Editing an antibody Fv against a Methylococcales peptidyl-prolyl cis-trans isomerase

The antibody covers a mixed surface on this peptidyl-prolyl cis-trans isomerase from Methylococcales: a cluster of aromatic and aliphatic side chains, a strand with backbone available for pairing, and the helical stretch and loops beside them. The structures are generated by a model and the binding effects are predicted from them, so neither is measured.

Target sequence: MKLTQKLTSFLKILFLGITMSSSANATTADENKTAGATFLAENGKKTGIVTTASGLQYEVLTQGKGAKHPSATDSVEVNYAGTTLDGKEFDSSYKRGESISFPLNGVIKGWTEGVQLMTEGAKYRFYIPSELAYGERGAGPDIAANAALIFDVELIKIK

Starting design: VH: QVQLVQSGAEVKKPGASVKVSCKASGYTFTKHNIHWVRQAPGQRLEWMGWINPSNGNTRYSQKFQDRVTITRDTSTTTAYMELSSLRSEDTAVYYCALLGFNNIDKVKVIWGQGTMVTVSS VL: DIVMTQSPDSLAVSLGERATINCKSSQSLFSPLLKVNRLAWYQQKPGQPPNLLIYWGSTRASGVPDRFSGSGSGTDFTLTISSLQAEDVAVYYCHQFYDGPWTFGGGTKVEIK

Computed backbone of the complex, before any changes:
Amino acid sequence: MKLTQKLTSFLKILFLGITMSSSANATTADENKTAGATFLAENGKKTGIVTTASGLQYEVLTQGKGAKHPSATDSVEVNYAGTTLDGKEFDSSYKRGESISFPLNGVIKGWTEGVQLMTEGAKYRFYIPSELAYGERGAGPDIAANAALIFDVELIKIK
Amino acid sequence: QVQLVQSGAEVKKPGASVKVSCKASGYTFTKHNIHWVRQAPGQRLEWMGWINPSNGNTRYSQKFQDRVTITRDTSTTTAYMELSSLRSEDTAVYYCALLGFNNIDKVKVIWGQGTMVTVSS
Amino acid sequence: DIVMTQSPDSLAVSLGERATINCKSSQSLFSPLLKVNRLAWYQQKPGQPPNLLIYWGSTRASGVPDRFSGSGSGTDFTLTISSLQAEDVAVYYCHQFYDGPWTFGGGTKVEIK
Repeated sequence: MKLTQKLTSFLKILFLGITMSSSANATTADENKTAGATFLAENGKKTGIVTTASGLQYEVLTQGKGAKHPSATDSVEVNYAGTTLDGKEFDSSYKRGESISFPLNGVIKGWTEGVQLMTEGAKYRFYIPSELAYGERGAGPDIAANAALIFDVELIKIK
Repeated sequence: QVQLVQSGAEVKKPGASVKVSCKASGYTFTKHNIHWVRQAPGQRLEWMGWINPSNGNTRYSQKFQDRVTITRDTSTTTAYMELSSLRSEDTAVYYCALLGFNNIDKVKVIWGQGTMVTVSS
Repeated sequence: DIVMTQSPDSLAVSLGERATINCKSSQSLFSPLLKVNRLAWYQQKPGQPPNLLIYWGSTRASGVPDRFSGSGSGTDFTLTISSLQAEDVAVYYCHQFYDGPWTFGGGTKVEIK
């Protein structure tokens, strides 16, 4: 009786551990997707946050000048900082002390759309659903599958 | 085309200063940072700092920040590196370089010819 | 500071044989935005400035022969010379341009065996 109960409890713990490990891997990717969706739903209710038709959200931190916006085929020069939802910074041009230039249609979809909304001198904060960022694949060691991202982007020049 | 031409070799005594010039040509001087990198005999390349010629802003390696001053003159398209309180271990070839990795479509990397600075009594 | 560690310190290779040089960084050099690594390789001959071979981890610079290739990602990178030529006798350096201060590997001297 007592020994049989102890063995049954021990086997339940081992079986749950194995099942939880397999479920945890799948749950981690699903947890990221759910966390992103939950964050964006709450963030989109805040004053000053704009949600576009694609689901991209943004906040204007500094107004730009003029009326000219880059097109997707333009090259732009920016400063930027990117973080995960937990606040970990995974990339920053500010830390490097140098801006960067690239074709706007050569980056993630959220950037291609979002930077077209800006004028020179603007600084926006983008809240990017994973579908407009790196999706189920993630990117390198710092961006997990289904991660939503936050980018501060300063548009320096349309080239 | 694009060139970085440095001033000639220098021999200095310990405790003196040296100022190396770097004349840029063949591109818009203010569009690219100028880096300074030194190499002591038989040693690895060692980054000292850079200057943004458009605004004069600099970044220095912590090792050199108390002794190095990087400046530029936009009218002559020339960058300068001054190293003070020279020691014998400062004997090296000093390079200026355009290390323009930050335009992904048009990477531009040009090194000056180097300036030998010898510090001896 | 990001530490760059090269191996080997020197390498003797017969003409026409492959030379392989390794470089490790103390942290990842991957740039997610641009999907490339902030790593370059230089060749330096005596009395000359460094000459760029590879940038962004694997992109060959203009005018560099096809026998030079860069590979690897994150923290582990390799420069390969597929068929060593006499003019390839030099010291080779890896260089990270991810964060300041920018740092270089210790160099690998390549000689003809």

Binder residues carry H: for the heavy chain or L: for the light chain, and target residues have no prefix. Numbering runs sequentially along each chain and follows no antibody scheme.

At the start, CDR-L1 lays L:P32, L:L33 and L:L34 against the hydrophobic cluster, which includes Y80, F90, F102, W111 and Y134. CDR-H3 pairs its backbone with the strand at S101, while CDR-H1 and CDR-H2 rest on the loop at G97 and E98.

1. After H:W50H, the modelled interface is plausibly about as stable as that of the starting design. The tryptophan, in CDR-H2, lies against G97. Histidine keeps that contact and adds a hydrogen bond to the glycine's backbone, while H:R59 reaches G97 and H:D105 bonds to S75. The new polar contacts may only make up for the smaller ring, since polar groups must give up water to form them. The edit is not kept.

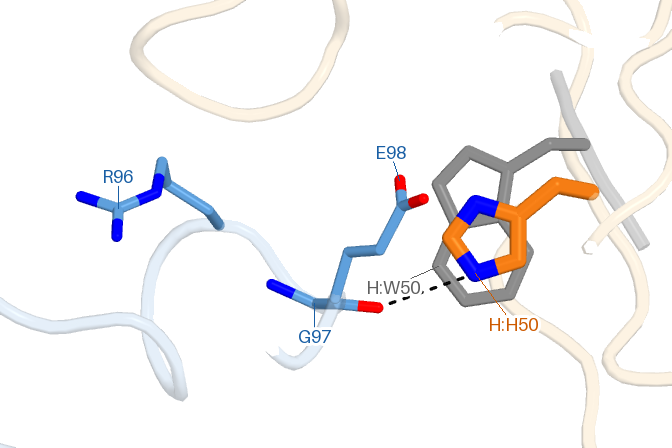
H:W50H beside target R96, G97 and E98, with the old side chain in gray, the new one in orange and the target's residues in blue. The close-ups each come from a single predicted structure, whose polar contacts are dashed; a bond that most other predictions lack is treated as absent in the text.

2. L:S28W, L:P32D and L:D99E on the binder take predicted binding down relative to the starting design. Tryptophan meets P141 as the serine did, and the CDR-L3 glutamate swaps a glancing contact with K95 for one with R96. The proline lay against F90, Y134 and I143, with a backbone hydrogen bond to Y134. Aspartate touches Y134 and A139 but loses the rest. Elsewhere, H:N102 gains a bond to the S99 backbone. A carboxylate among hydrophobic side chains is a likely liability, though this variant cannot separate the three edits.

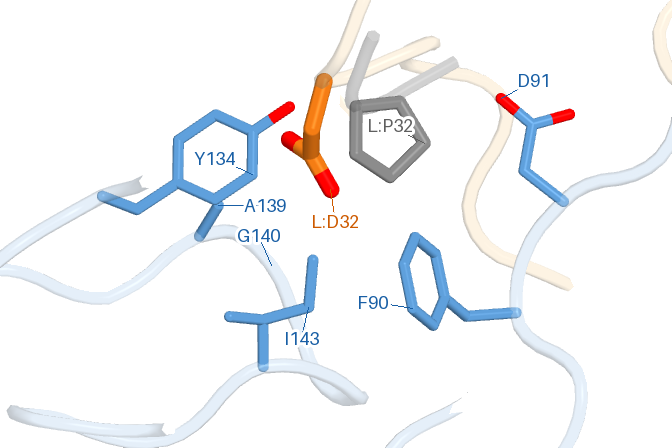
L:P32D with target F90, D91, Y134, A139, G140 and I143.

3. If the binder undergoes L:S31H, its complex with the target is expected to form far less readily. This CDR-L1 serine only grazes Y80 and D91 in the starting model, whereas histidine hydrogen-bonds to both. Its neighbour L:P32, however, loses contact with I143. The ring may be too large to fit here without disturbing the loop, at a cost the hydrogen bonds do not repay.

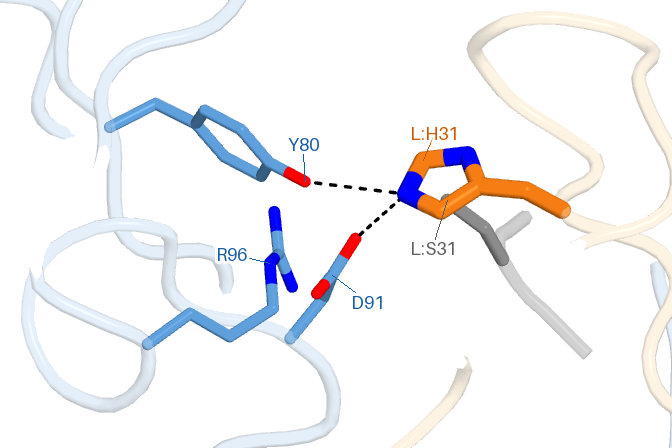
L:S31H with target Y80, D91 and R96.

4. With H:N33D, the complex seems far more loosely bound in the prediction. The CDR-H1 asparagine rests against E98. The variant cannot be placed on the target with confidence, so there are no new contacts to read. Aspartate has nearly the same shape as asparagine but would bring a negative charge up to the glutamate, which suggests that the neutral amide matters here.

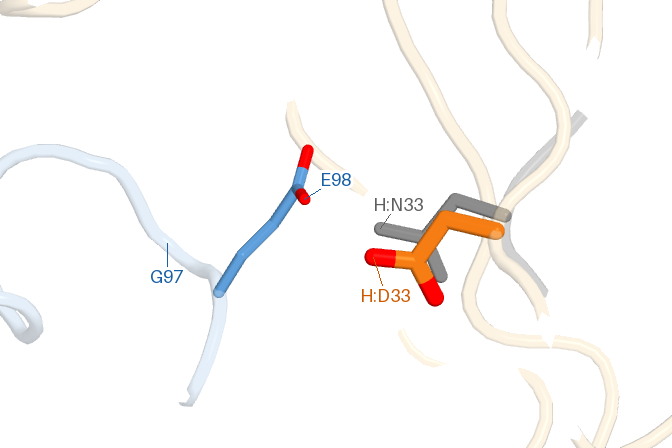
H:N33D with target G97 and E98.

5. When you put L:F30L, L:L33F and L:Y98K into the binder, predicted affinity falls sharply. Leucine at L:30 lets go of A139 and G140. Phenylalanine at L:33 keeps Y80, V107 and W111 and adds F102, but loses the backbone hydrogen bond to Y134. Lysine at L:98 trades a bond to the F90 backbone for a salt bridge with D142. The heavy chain is affected too: H:W50 picks up R96, and H:I104 loses its backbone pairing with S101. Those losses may outweigh the new contacts, but no single edit can be blamed.

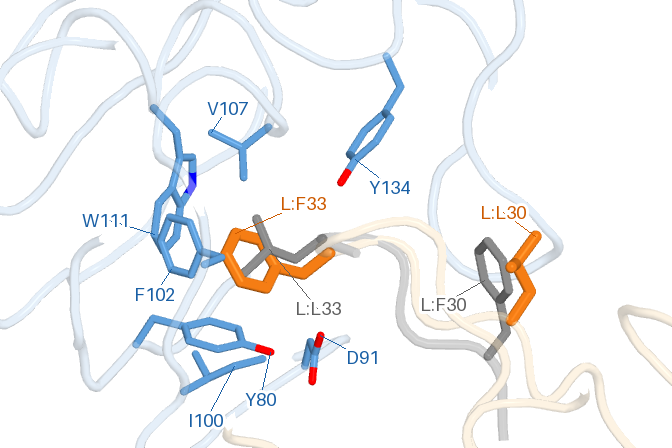
L:L33F and L:F30L, with target residues including Y80, F102, V107, W111 and Y134.

6. The interface after H:N33A is predicted to be much less stable. Alanine removes the amide that lay against E98, and again no reliable bound arrangement emerges. Because alanine is uncharged, repulsion alone cannot account for both results at this position. The simpler inference is that asparagine itself contributes, either through its fit against E98 or by supporting the neighbouring binder loops.

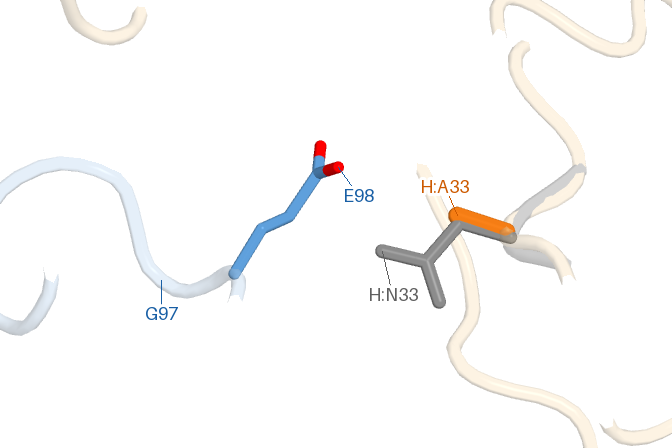
H:N33A laid onto the earlier design's pose, with target G97 and E98.

7. L:F30M on the binder brings computed binding down against the best design so far, which is still the starting one. The phenylalanine lies on A139 and G140, and methionine finds no lasting contact with the target. An alanine-glycine stretch leaves its backbone exposed, and a flat, rigid ring probably covers that better than a flexible chain does. Being hydrophobic does not seem to be enough.

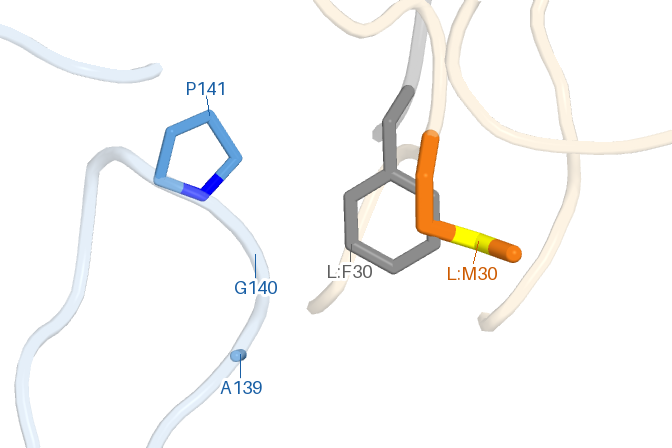
L:F30M with target A139, G140 and P141.

8. If the binder takes L:Y98F, the complex is predicted to form more readily. The CDR-L3 tyrosine hydrogen-bonds to the backbone of F90. Without the hydroxyl, the ring only brushes F90, D91 and R96, and L:L33 also loses its backbone bond to Y134. The contacts do not explain the gain, although the hydroxyl may cost more to strip of water than its bond returns. This variant becomes the best design so far, and L:Y98F is carried forward.

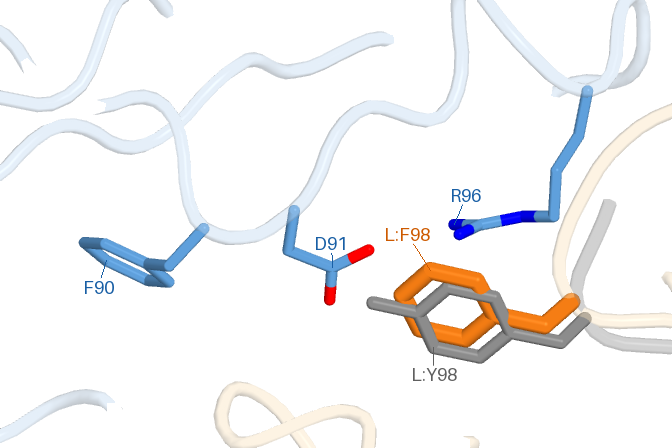
L:Y98F with target F90, D91 and R96.

9. With L:F30H, L:F98Y and L:D99K, the modelled complex seems much more loosely bound. Histidine gives up the phenylalanine's hold on A139, G140 and P141. The restored tyrosine makes no steady contact, and neither does the lysine, which replaces an aspartate lying just within reach of K95 and R96. L:P32 also loses F90, L:L33 loses V107, and H:N102 moves from E98 to I100, while H:D105 gains a bond to S75. Undoing the previous gain, uncovering the loop and bringing positive charge toward basic residues could all contribute. None of these edits is kept.

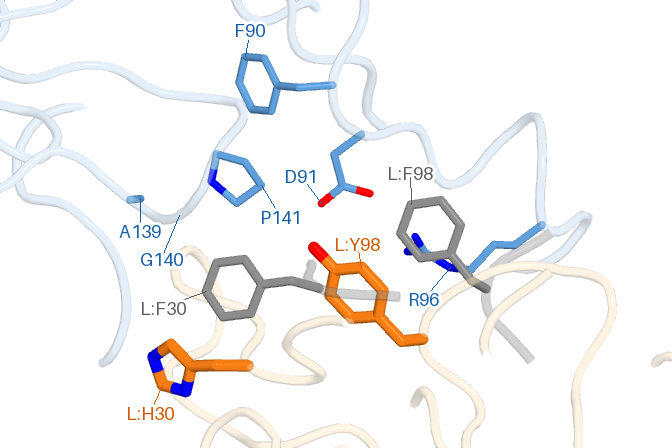
L:F98Y and L:F30H with target F90, D91, R96, A139, G140 and P141.

10. When you put H:N57D, L:K35E and L:W102N into the binder, predicted affinity rises. Neither H:57 in CDR-H2 nor L:102 in CDR-L3 engages the target consistently, before or after. At L:35 in CDR-L1, glutamate keeps the lysine's contact with Y134 and adds a salt bridge to R137. Elsewhere, H:N102 slips off E98. Offering the arginine an opposite charge is the most visible explanation, but indirect effects of the other two edits cannot be excluded. All three join L:Y98F in the best design so far.

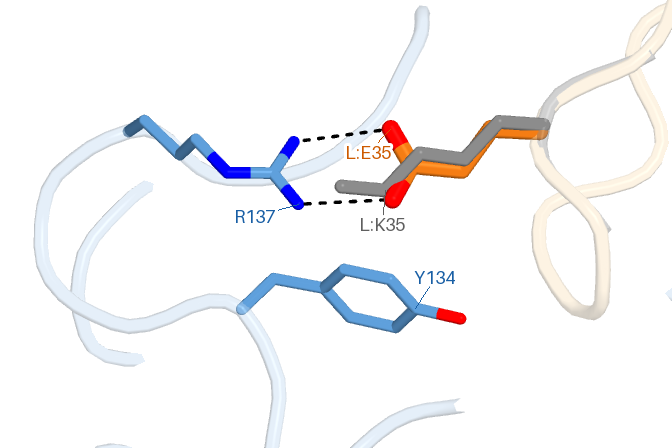
L:K35E with target Y134 and R137.

11. After L:S31I, the computed interface is plausibly less stable. In the best design so far, the serine now hydrogen-bonds to Y80 and D91. Isoleucine has no hydroxyl to offer and merely skims those residues and R96. L:P32 loses its contact with D91, although H:N102 recovers E98. A branched hydrocarbon appears poorly suited to this small polar site, even with the hydrophobic cluster so close.

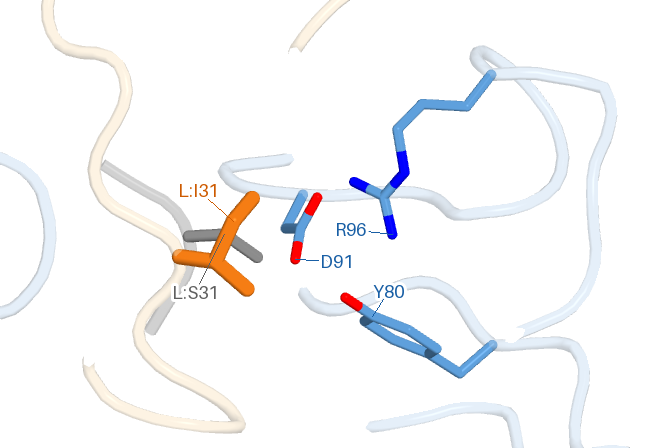
L:S31I with target Y80, D91 and R96.

12. L:S31G on the binder leaves predicted binding below that of the best design so far. Glycine loses the hydrogen bonds to Y80 and D91, retaining only a faint contact with D91, and L:L33 comes away from F102. Small size alone is therefore insufficient. The serine hydroxyl probably helps to hold the loop in place, and glycine may also make it more flexible.

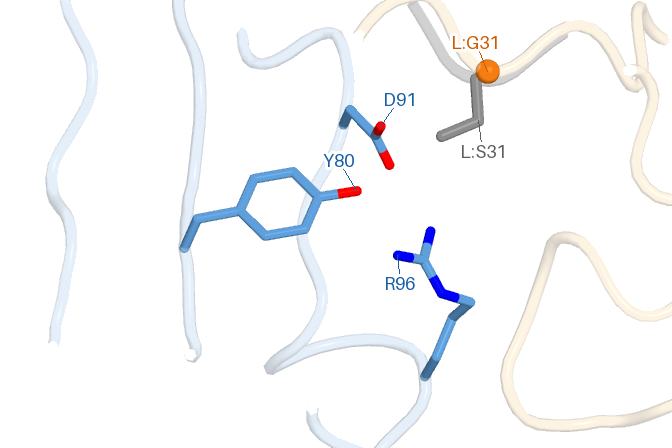
L:S31G with target Y80, D91 and R96.

13. If the binder undergoes L:R38D, the complex is expected to form less readily. This CDR-L1 arginine lies against R96 despite their like charges. Aspartate scarcely reaches R96 and forms no salt bridge, and new contacts from H:N102 to E98 and S99 and from L:L33 to I100 do not compensate. Arginines can stack against one another, so the long side chain's packing may be worth more than the repulsion costs.

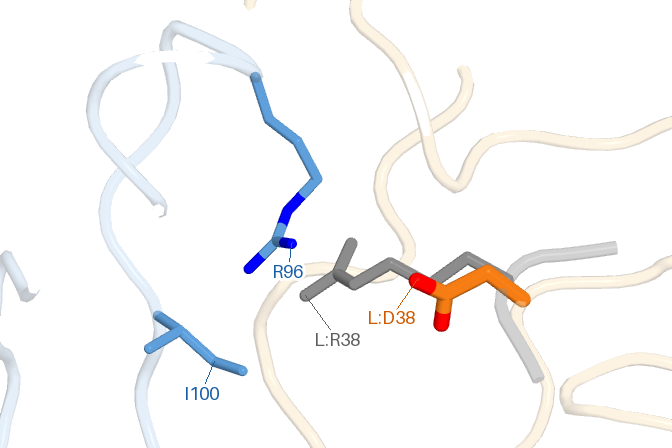
L:R38D with target R96 and I100.

14. With L:L34T, the predicted complex seems far more loosely bound. Leucine sits against I100 and F102, on the strand that CDR-H3 also engages. The shorter, more polar threonine loses F102 and hardly meets I100, and H:N33 loses its contact with E98. The likely reason is that covering these strand residues takes a nonpolar side chain with leucine's reach.

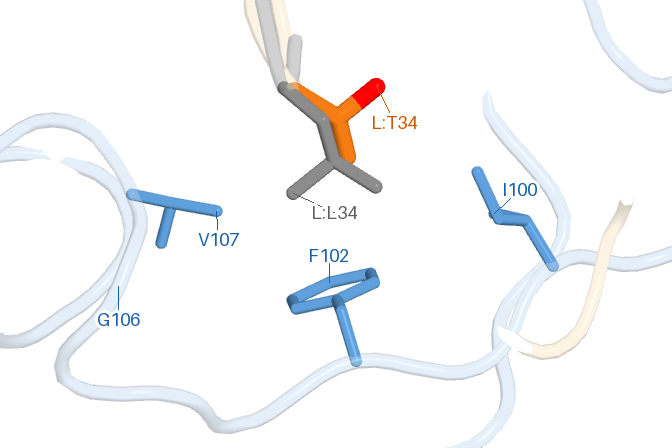
L:L34T with target I100, F102, G106 and V107.

15. When you put L:S31D into the binder, computed affinity falls steeply. The serine's hydrogen bonds to Y80 and D91 disappear, and a carboxylate now sits close to that of D91, where repulsion is likely. Taken with histidine, isoleucine and glycine, this points to a site that needs a side chain at once small, uncharged and able to hydrogen-bond. The serine stays.

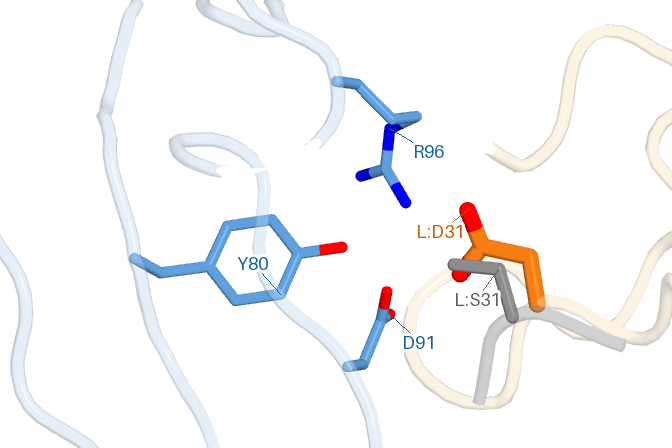
L:S31D with target Y80, D91 and R96.

16. After H:N103D, the modelled interface is plausibly more stable. The CDR-H3 asparagine rests against S101, and aspartate keeps that contact while adding a salt bridge to K159, the last residue of the target sequence. E98 meanwhile gains H:N102 as a partner and loses H:N33. The edit probably helps because it adds a complementary charge with almost no change in shape, and it is kept.

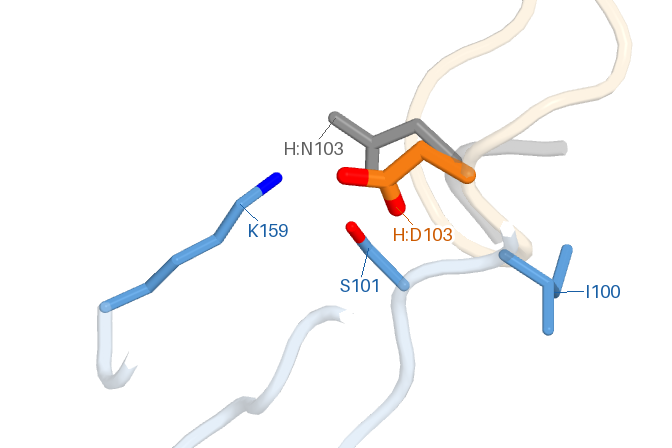
H:N103D with target I100, S101 and K159.

The best design overall is variant 16, which carries H:N57D, H:N103D, L:K35E, L:Y98F and L:W102N. It is predicted to bind far better than the starting design, and its interface is modelled with confidence.

Final design: VH: QVQLVQSGAEVKKPGASVKVSCKASGYTFTKHNIHWVRQAPGQRLEWMGWINPSNGDTRYSQKFQDRVTITRDTSTTTAYMELSSLRSEDTAVYYCALLGFNDIDKVKVIWGQGTMVTVSS VL: DIVMTQSPDSLAVSLGERATINCKSSQSLFSPLLEVNRLAWYQQKPGQPPNLLIYWGSTRASGVPDRFSGSGSGTDFTLTISSLQAEDVAVYYCHQFFDGPNTFGGGTKVEIK

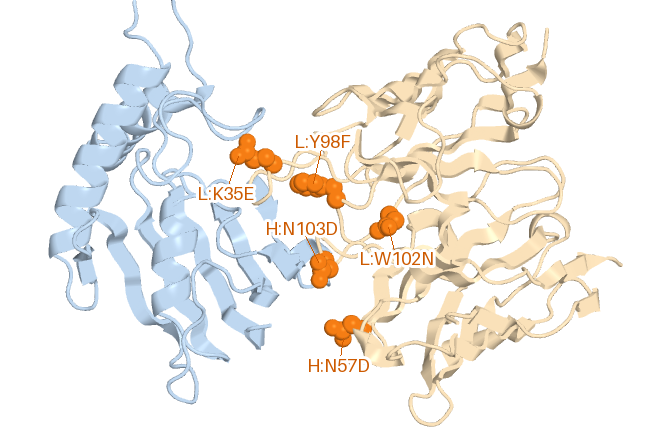
The whole final complex, with the target in pale blue, the binder in pale orange and the side chains that differ from the start as orange spheres.

The predictions favor a binder that keeps CDR-L1 closely fitted to the hydrophobic cluster. That means phenylalanine at L:30 over A139 to P141, serine at L:31 bonding to Y80 and D91, and leucine at L:34 against I100 and F102. L:P32 and L:L33 supply much of the remaining nonpolar packing, although their replacements appear only alongside other edits. On the heavy chain, H:N102 and H:I104 pair their backbones with S101, and asparagine is preferred at H:33, even though its contact with E98 is absent from the final model.

Around that core, the predictions favor acidic side chains that can reach a basic partner: aspartate at H:103 for K159 and, less certainly, glutamate at L:35 for R137. They prefer phenylalanine to tyrosine at L:98 and accept either tryptophan or histidine at H:50. They disfavor bulk, charge or a missing hydroxyl at L:31, a flexible chain at L:30, a short polar residue at L:34, and trading the packed arginine at L:38 for aspartate on the strength of charge alone. An added hydrogen bond or salt bridge is most promising when the existing core packing and backbone pairing survive it.